Engineer: The target is a heat-shock protein from Photobacterium: MKKNKFCILAMLALPLTGCFSNQHLLSESDQYVGEWVLEGGISIPGITKRQPGMIIEEDLGVAGFTGCNLFKGKVNLDDSAVNFTLPIMTHKMCLPEIVEQEQNIMNVLRHATNIEVVNETLVVDSGDRFLIFEKANKHI

The starting nanobody, numbered sequentially along its chain, is: QLQLVESGGGLVQAGGSLRLSCTASGSSALIGWFRQGPGKEREFVAVIIVSKDVLYYVDSVKGRFTISRDNAKNTLYLQMNSLKSEDTAVYYCAASTTLVFEMDYWGKGTRVTVSS

Co-folded model of the target and the binder:
């Protein structure tokens, strides 16, 4: 008898309320996990084909690309708040339009007040500004 | 050169309803409603991500406000139900021709006052 099969099914099947409060929180966090590509993001031809975006890991680690620099950190998804802490960033110089994009991405992420997934579209807002991401076409 | 003209603001009792309209002179990638209450910063209310037909609301209005549009008339609507005194604000129609972070085009606003 494999214990893992029953434990996995019980936890994955959203078990009855008692012993799975952490499972409930992880289920809400699971919708954010994956690779997210910035809609309307600028890519510089000849430097990279990489699109601006970010990966949110199962442990809520964050790794991303602004179109210019790479960034890393984490996101805290409490019931009442979202908080990105992004302390690590490379320091390449880029064209003014890409630097402006970078500043706006980092500003919205660092000042985020809400995060939501609607139909595989991730919206992060800082109250008056938005980042809109599409789930990457690669299956996750 | 996108032009946005709001209408439908006014005075309404708490618990009442209003419908705001915004006529746009052209198409956009992102369009929606923002508001600025007395002594407050401007905040988004509801937006449409046009290419995805995604409706996105601030939490304080979910279940009470509905954003919609009539493409034939180039008109955006905000149906506001169960109004509260906290909804008192100048409401702005806003749009962007791109899906980047901020709105490029703004209407002049329409005043909504909710009396208790």
């Amino acid at each position: 008898m494999k214990k893992n099969k029953f434990c996995i099914l019980a936890m994955l099947a959203l078990p009855l309320t008692g012993c799975f409060s952490n499972q409930h929180l992880l289920s809400e966090s699971d919708q954010y996990v994956g690779e997210w590509v910035l809609e309307g993001g600028i890519s510089i031809p000849g430097i990279t084909k990489r699109q601006p975006g970010m990966i949110i890991e199962e442990d809520l680690g964050v790794a991303g690309f602004t179109g210019c620099n790479l960034f890393k950190g984490k996101v805290n998804l409490d019931d009442s708040a979202v908080n990105f802490t992004l302390p690590i960033m490379t320091h390449k110089m880029c064209l003014p339009e890409i630097v402006e994009q970078e500043q706006n991405i980092m500003n919205v992420l660092r000042h985020a007040t809400n995060i939501e997934v609607v139909n595989e579209t991730l919206v992060v807002d800082s109250g008056d500004r938005f980042l809109i991401f599409e789930k990457a076409n690669k299956h996750i | 050169q996108l032009q946005l003209v709001e209408s439908g603001g006014g005075l309404v009792q708490a618990g009442g309803s209003l419908r705001l309209s915004c006529t746009a002179s052209g198409s956009s990638a992102l369009i929606g409603w923002f508001r600025q209450g007395p002594g407050k910063e401007r905040e988004f209310v509801a937006v449409i991500i046009v290419s995805k037909d995604v409706l996105y609301y601030v939490d304080s209005v979910k279940g009470r406000f509905t954003i919609s549009r009539d493409n034939a008339k180039n008109t955006l609507y905000l149906q506001m139900n169960s109004l509260k005194s906290e909804d008192t604000a100048v409401y702005y129609c806003a749009a962007s021709t791109t899906l980047v972070f901020e709105m490029d085009y703004w209407g002049k606003g329409t005043r909504v006052t909710v009396s208790s």

Analyst: Every structure and binding outcome here is predicted rather than measured.

Engineer: True or false: the binder swap K52->N favors binding.

Analyst: False; predicted binding falls sharply. The lysine forms salt bridges with target E39 and E134 and rests against T121. With asparagine, no reliable complex emerges, plausibly because this acidic patch needs a positive partner.

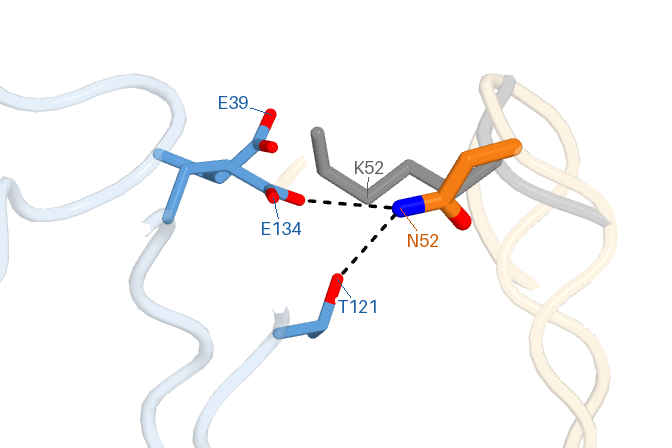
K52->N is shown with the old side chain gray, the new one orange, and target E39, T121 and E134 blue. Each close-up shows one of several predicted models, with close polar atoms joined by dashes; the text counts only contacts that most of the models share.

Engineer: With V100->G, would binding suffer?

Analyst: No, it is predicted to improve, making this the baseline. Valine only grazes target G40 and F130, and glycine grazes F130. Elsewhere, binder D59 no longer sits near the like charge of target E116, though the contacts offer no firm explanation.

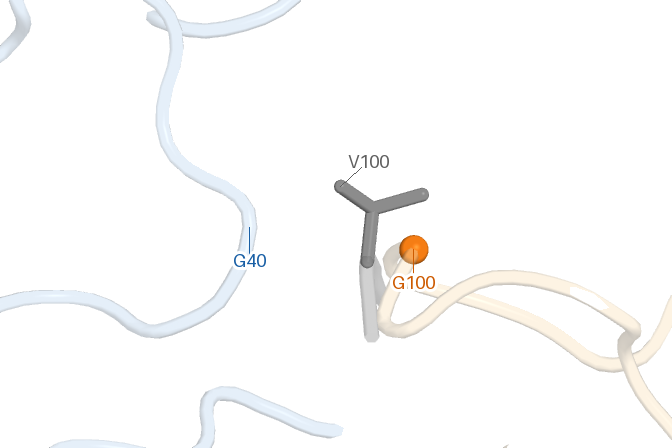
V100->G is shown beside target G40.

Engineer: I'm thinking about L30->I. Worth it?

Analyst: Not for binding; no change is expected, so the baseline stays. Leucine lies against target I132, while isoleucine hardly reaches it, suggesting this contact is dispensable.

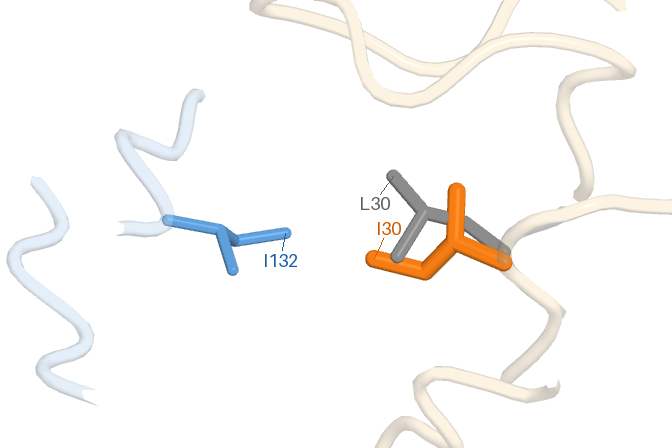
L30->I is shown beside target I132.

Engineer: Is K52->R harmful or helpful to the complex?

Analyst: Neither; it is modelled as roughly neutral and isn't kept. Arginine preserves the salt bridges to target E39 and E134, and an added hydrogen bond to T121 brings no evident benefit.

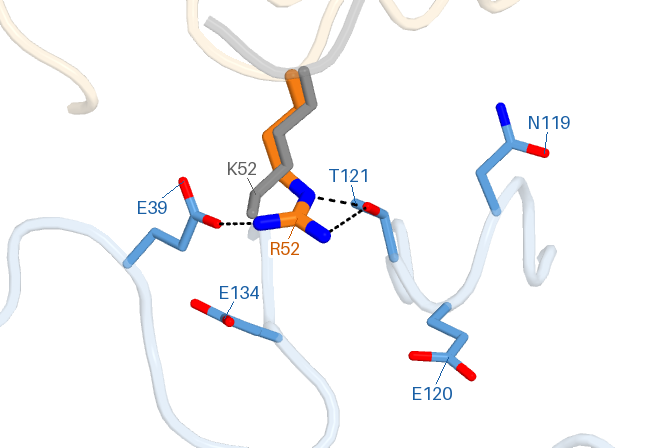
K52->R is shown with target E39, T121 and E134.

Engineer: True or false: L30->I + K52->R + V54->I favors binding.

Analyst: True, by prediction, and all three enter the baseline. Binder I30 meets target F130 instead of I132, binder R52 keeps both salt bridges, and the larger I54 reaches target T121 as well as V118. Binder I49 also gains target V123, and binder S51 hydrogen-bonds to target E39. The first two swaps are neutral separately, but the third isn't tested alone, so the credit belongs to the combination.

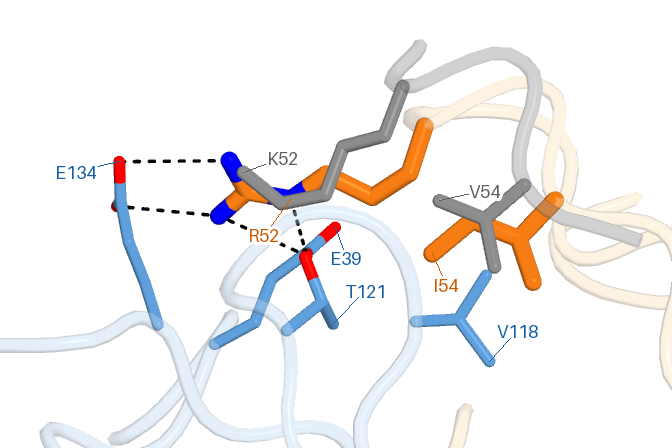
K52->R + V54->I is shown with target E39, V118, T121 and E134.

Engineer: Would binding suffer with L99->V?

Analyst: Yes, predicted binding weakens, so leucine stays. Both side chains touch target I132, and binder F44 even regains a backbone hydrogen bond with target G127, so the contacts don't explain the loss.

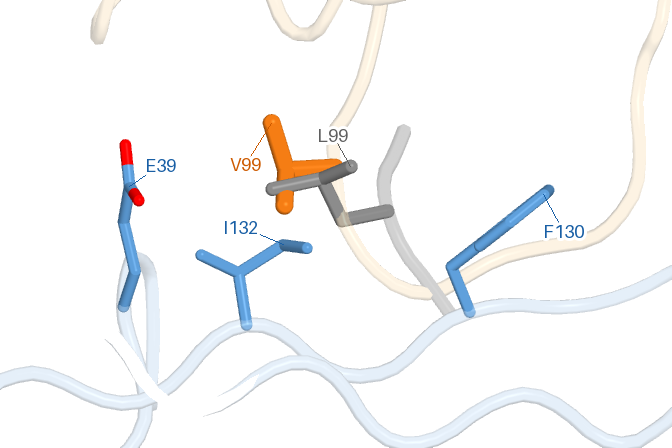
L99->V is shown with target E39, F130 and I132.

Engineer: Is E102->Y worth making?

Analyst: Probably not; binding is predicted to fall steeply. Glutamate forms a salt bridge with target R129, despite the nearby negative D128. Tyrosine still leans on R129 but cannot pair with its charge, and binder I49 loses target V123. Either loss might contribute.

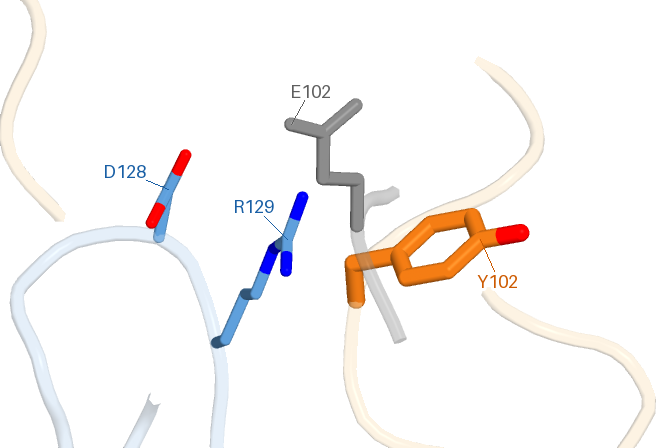
E102->Y is shown with target D128 and R129.

Engineer: Is I54->V + Y56->S + F101->W harmful or helpful?

Analyst: Very harmful in the prediction, with no dependable binding pose. In the baseline, binder Y56 hydrogen-bonds to target N114 and D125 while lying against E116, V123 and F130. Binder I54 touches target V118 and T121, and binder F101 meets target E100 and N104. Shrinking the first two could remove contacts and tryptophan could crowd its site, but these effects can't be separated.

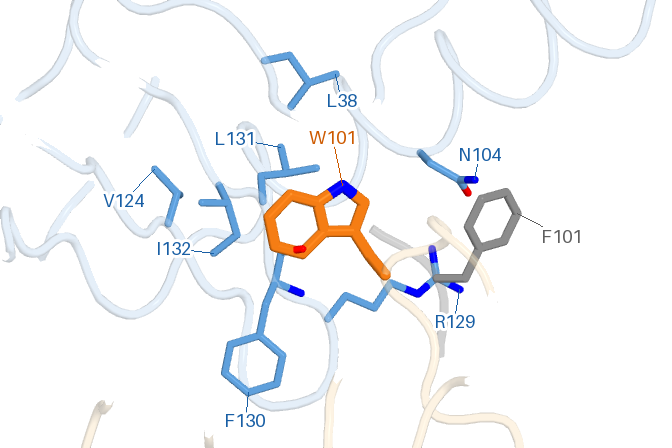
F101->W, overlaid on the earlier design's pose, is shown with target N104, R129, F130 and L131.

Engineer: True or false: G100->Q favors binding over the baseline.

Analyst: False; computed binding is much weaker. In this baseline, glycine shares a backbone hydrogen bond with target F130. Glutamine bonds to the backbone of target G40 instead, while binder I30, I49 and S51 lose their contacts with target F130, V123 and E39, respectively. A side chain here may displace the binder.

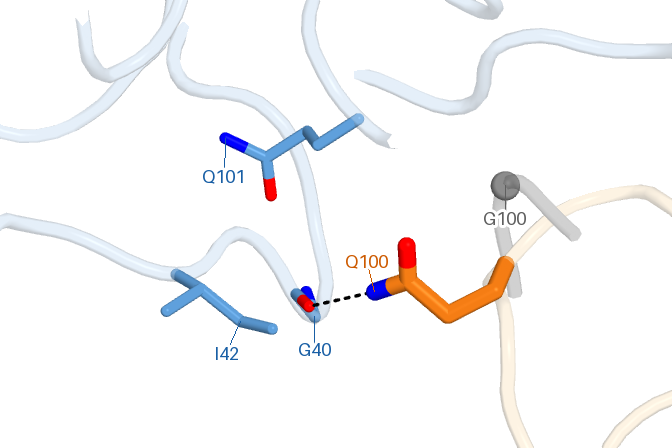
G100->Q is shown with target G40, I42 and Q101, the old binder overlaid on the new pose.

Engineer: With R52->K + I54->Y + G100->L, would binding suffer?

Analyst: Yes, the predicted loss is large, and the binder has no convincing placement. Lysine forms the same salt bridges as arginine in earlier rounds, so suspicion falls on tyrosine's bulk near target V118 and T121, or leucine's near target F130. Neither is isolated here.

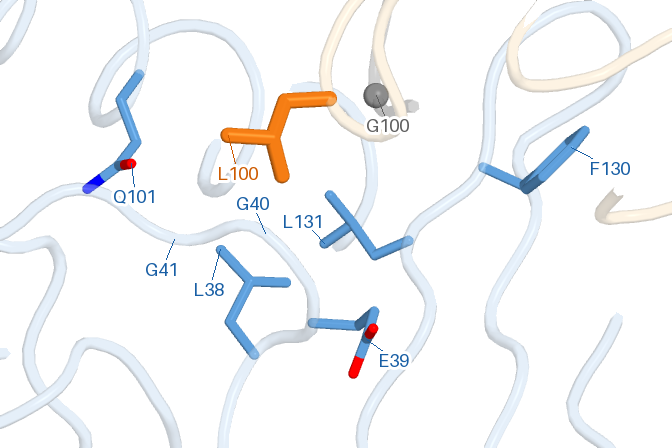
G100->L is shown with target L38, G40, Q101 and F130.

Engineer: I'm considering E102->S. Worth it?

Analyst: Probably not; binding is expected to drop. Serine offers target R129 a hydrogen bond in place of glutamate's salt bridge and packing. It may be too short to cover that arginine well.

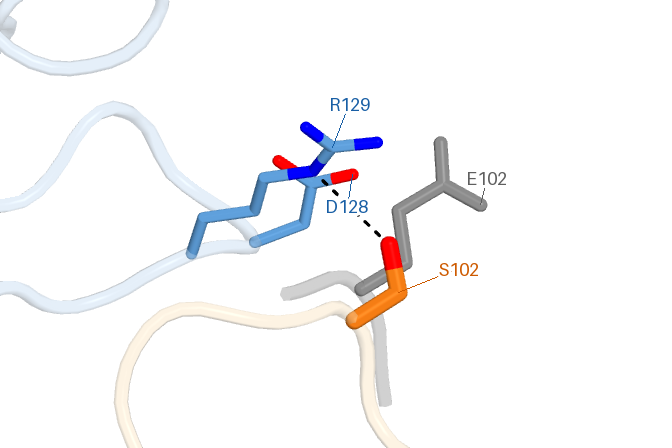
E102->S is shown with target D128 and R129.

Engineer: Does F101->T harm or help the complex?

Analyst: It is predicted to help, and it joins the baseline. Phenylalanine presses against target E100 and N104, whereas threonine only brushes N104, D128 and R129. Added contact doesn't explain the gain; perhaps a smaller residue lets the loop settle more easily.

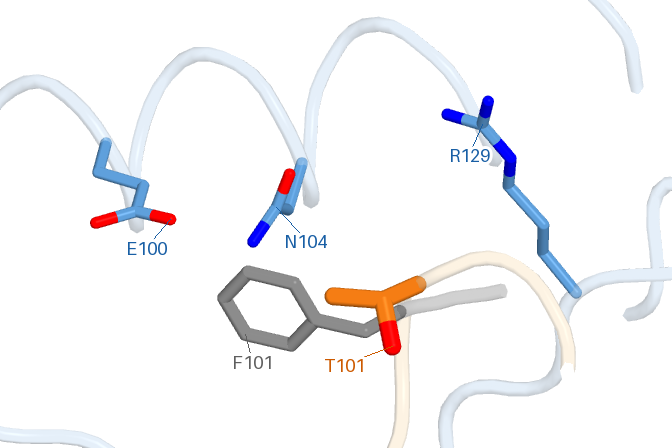
F101->T is shown with target E100, N104 and R129.

Engineer: True or false: E102->L favors binding.

Analyst: False; predicted binding is about the same, and glutamate stays. Leucine gives up the salt bridge to target R129 but avoids repelling D128 and lies against both. The charge therefore seems replaceable when the shape fits, although the tyrosine and serine rounds use an earlier baseline.

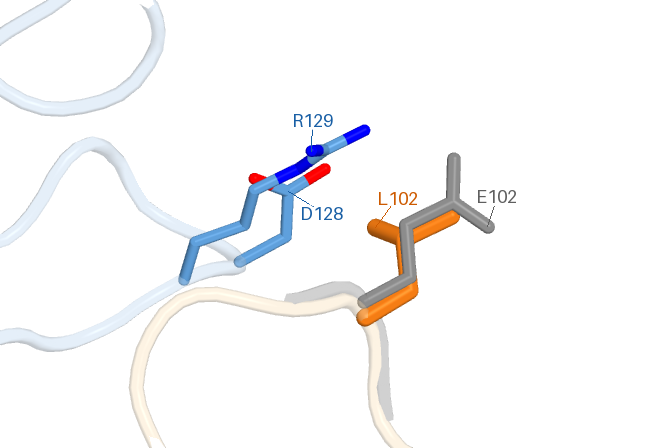
E102->L is shown with target D128 and R129.

Engineer: Would binding suffer under I30->R?

Analyst: Yes, severely, according to the prediction. Arginine trades nonpolar contact with target F130 for a salt bridge to E39. Binder G100 also loses its backbone bond to target F130, and binder L99 leaves target I132. The new charge pair apparently can't make up for that.

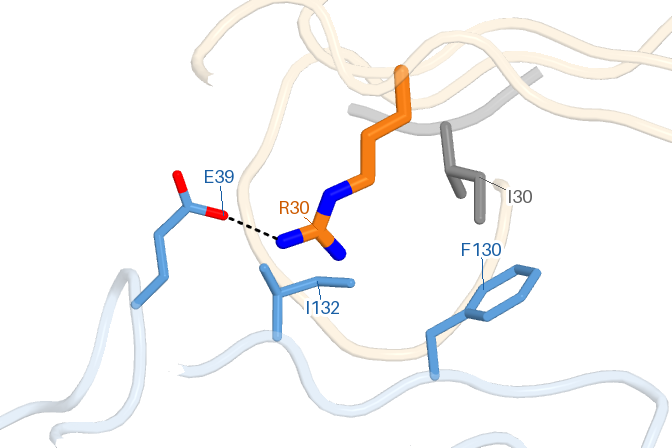
I30->R is shown with target E39, F130 and I132.

Engineer: Is R52->L + I54->N + T101->I worth a try?

Analyst: Probably not; a large fall is predicted, with no trustworthy complex. Leucine cannot form salt bridges with target E39 and E134, asparagine puts a polar group by target V118, and isoleucine adds bulk where threonine makes little contact. Any of these could contribute.

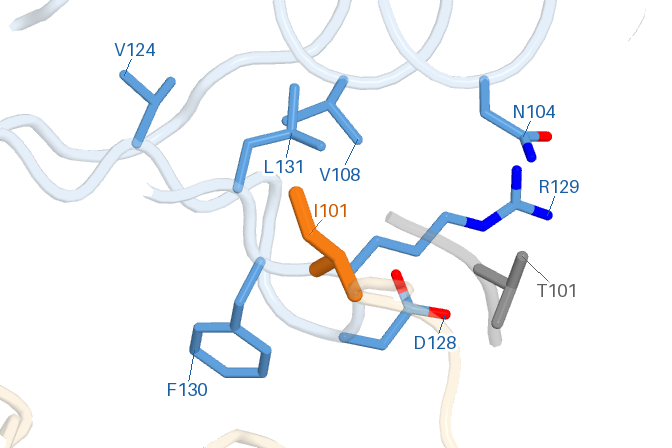
T101->I, overlaid on the earlier design's pose, is shown with target N104, D128 and R129.

Engineer: Is Y56->R harmful or helpful?

Analyst: Strongly harmful, as modelled. Arginine gains salt bridges to target E116 and D125, but loses tyrosine's hydrogen bond to N114 and its packing against D125 and F130. Binder K62 also loses its own bridge to target E116. This partly nonpolar site seems better served by a ring with a hydroxyl.

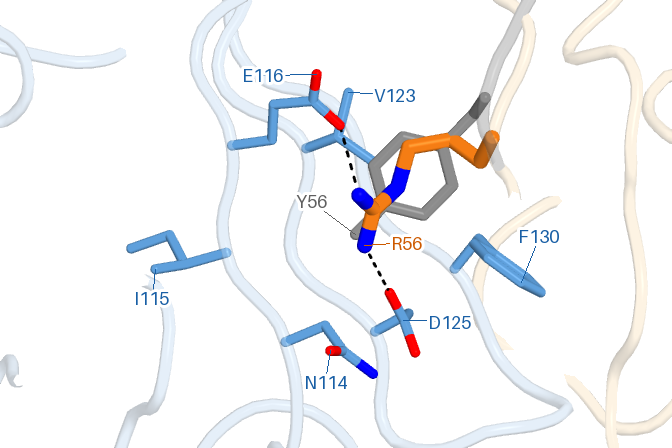
Y56->R is shown with target N114, E116, V123, D125 and F130.

Engineer: True or false: G100->I favors binding.

Analyst: False; it is expected to weaken binding. Isoleucine contacts target L38, G40 and Q101 and makes a backbone hydrogen bond to N104, but the bond to F130 disappears. Binder L99 and M103 also lose target I132 and F130, respectively. Glycine probably lets the backbone approach that strand more closely.

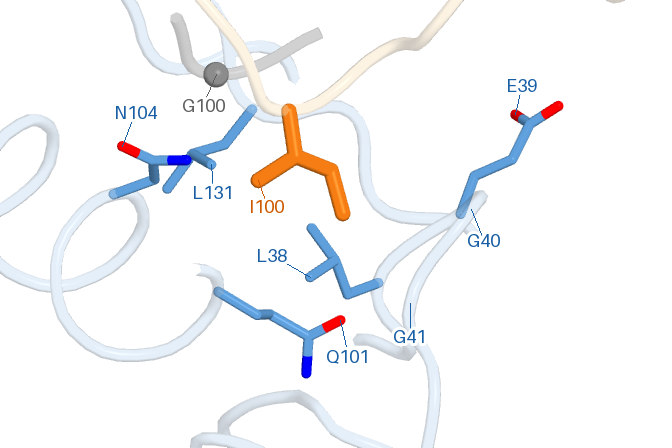
G100->I is shown with target L38, G40, Q101 and N104.

Engineer: With I30->F + I49->Y + Y56->V, would binding suffer?

Analyst: Yes, predicted binding drops heavily, leaving the pose uncertain. Larger rings replace isoleucines that sit against target F130, V123 and I132, while valine cannot make tyrosine's hydrogen bonds to target N114 and D125. Crowding and lost bonds are both plausible, and no single swap can be blamed.

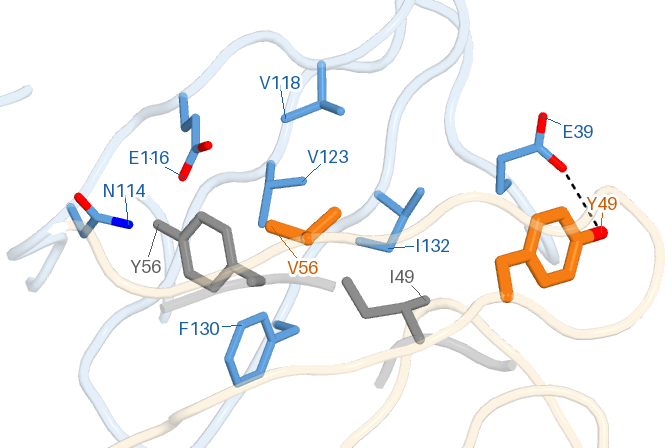
Y56->V + I49->Y is shown with target N114, V123, F130 and I132.

Engineer: Which design comes out best overall?

Analyst: The one carrying L30->I + K52->R + V54->I + V100->G + F101->T. It is predicted to bind far better than the start, with a confidently modelled interface.

Its sequence is: QLQLVESGGGLVQAGGSLRLSCTASGSSAIIGWFRQGPGKEREFVAVIIVSRDILYYVDSVKGRFTISRDNAKNTLYLQMNSLKSEDTAVYYCAASTTLGTEMDYWGKGTRVTVSS

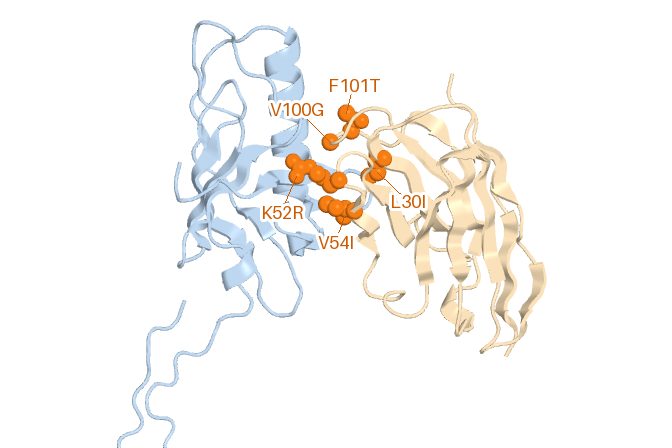
The final complex is shown with the target pale blue, the binder pale orange, and side chains that differ from the start as orange spheres.

Engineer: What does this target want from a binder?

Analyst: The predictions favor nonpolar cover over its strands. Binder I30, F44, V47 and M103 gather on target F130, binder I49 and L99 cover target I132, and binder I54 spans target V118 and T121. Binder Y56 combines ring packing with hydrogen bonds to target N114 and D125.

Around that surface, they favor lysine or arginine at binder position 52, facing target E39 and E134, while binder K62 pairs with target E116. In the binder's loop, they prefer glycine at 100, bonded to the backbone of target F130, and threonine over phenylalanine at 101. At 102, either glutamate or leucine suits target R129.

They disfavor removing the binder's charge at 52, replacing Y56, shortening L99, adding a side chain at 100, or putting tyrosine or serine at 102. They also count against arginine at 30 or 56, where new salt bridges come at the cost of contact with target F130.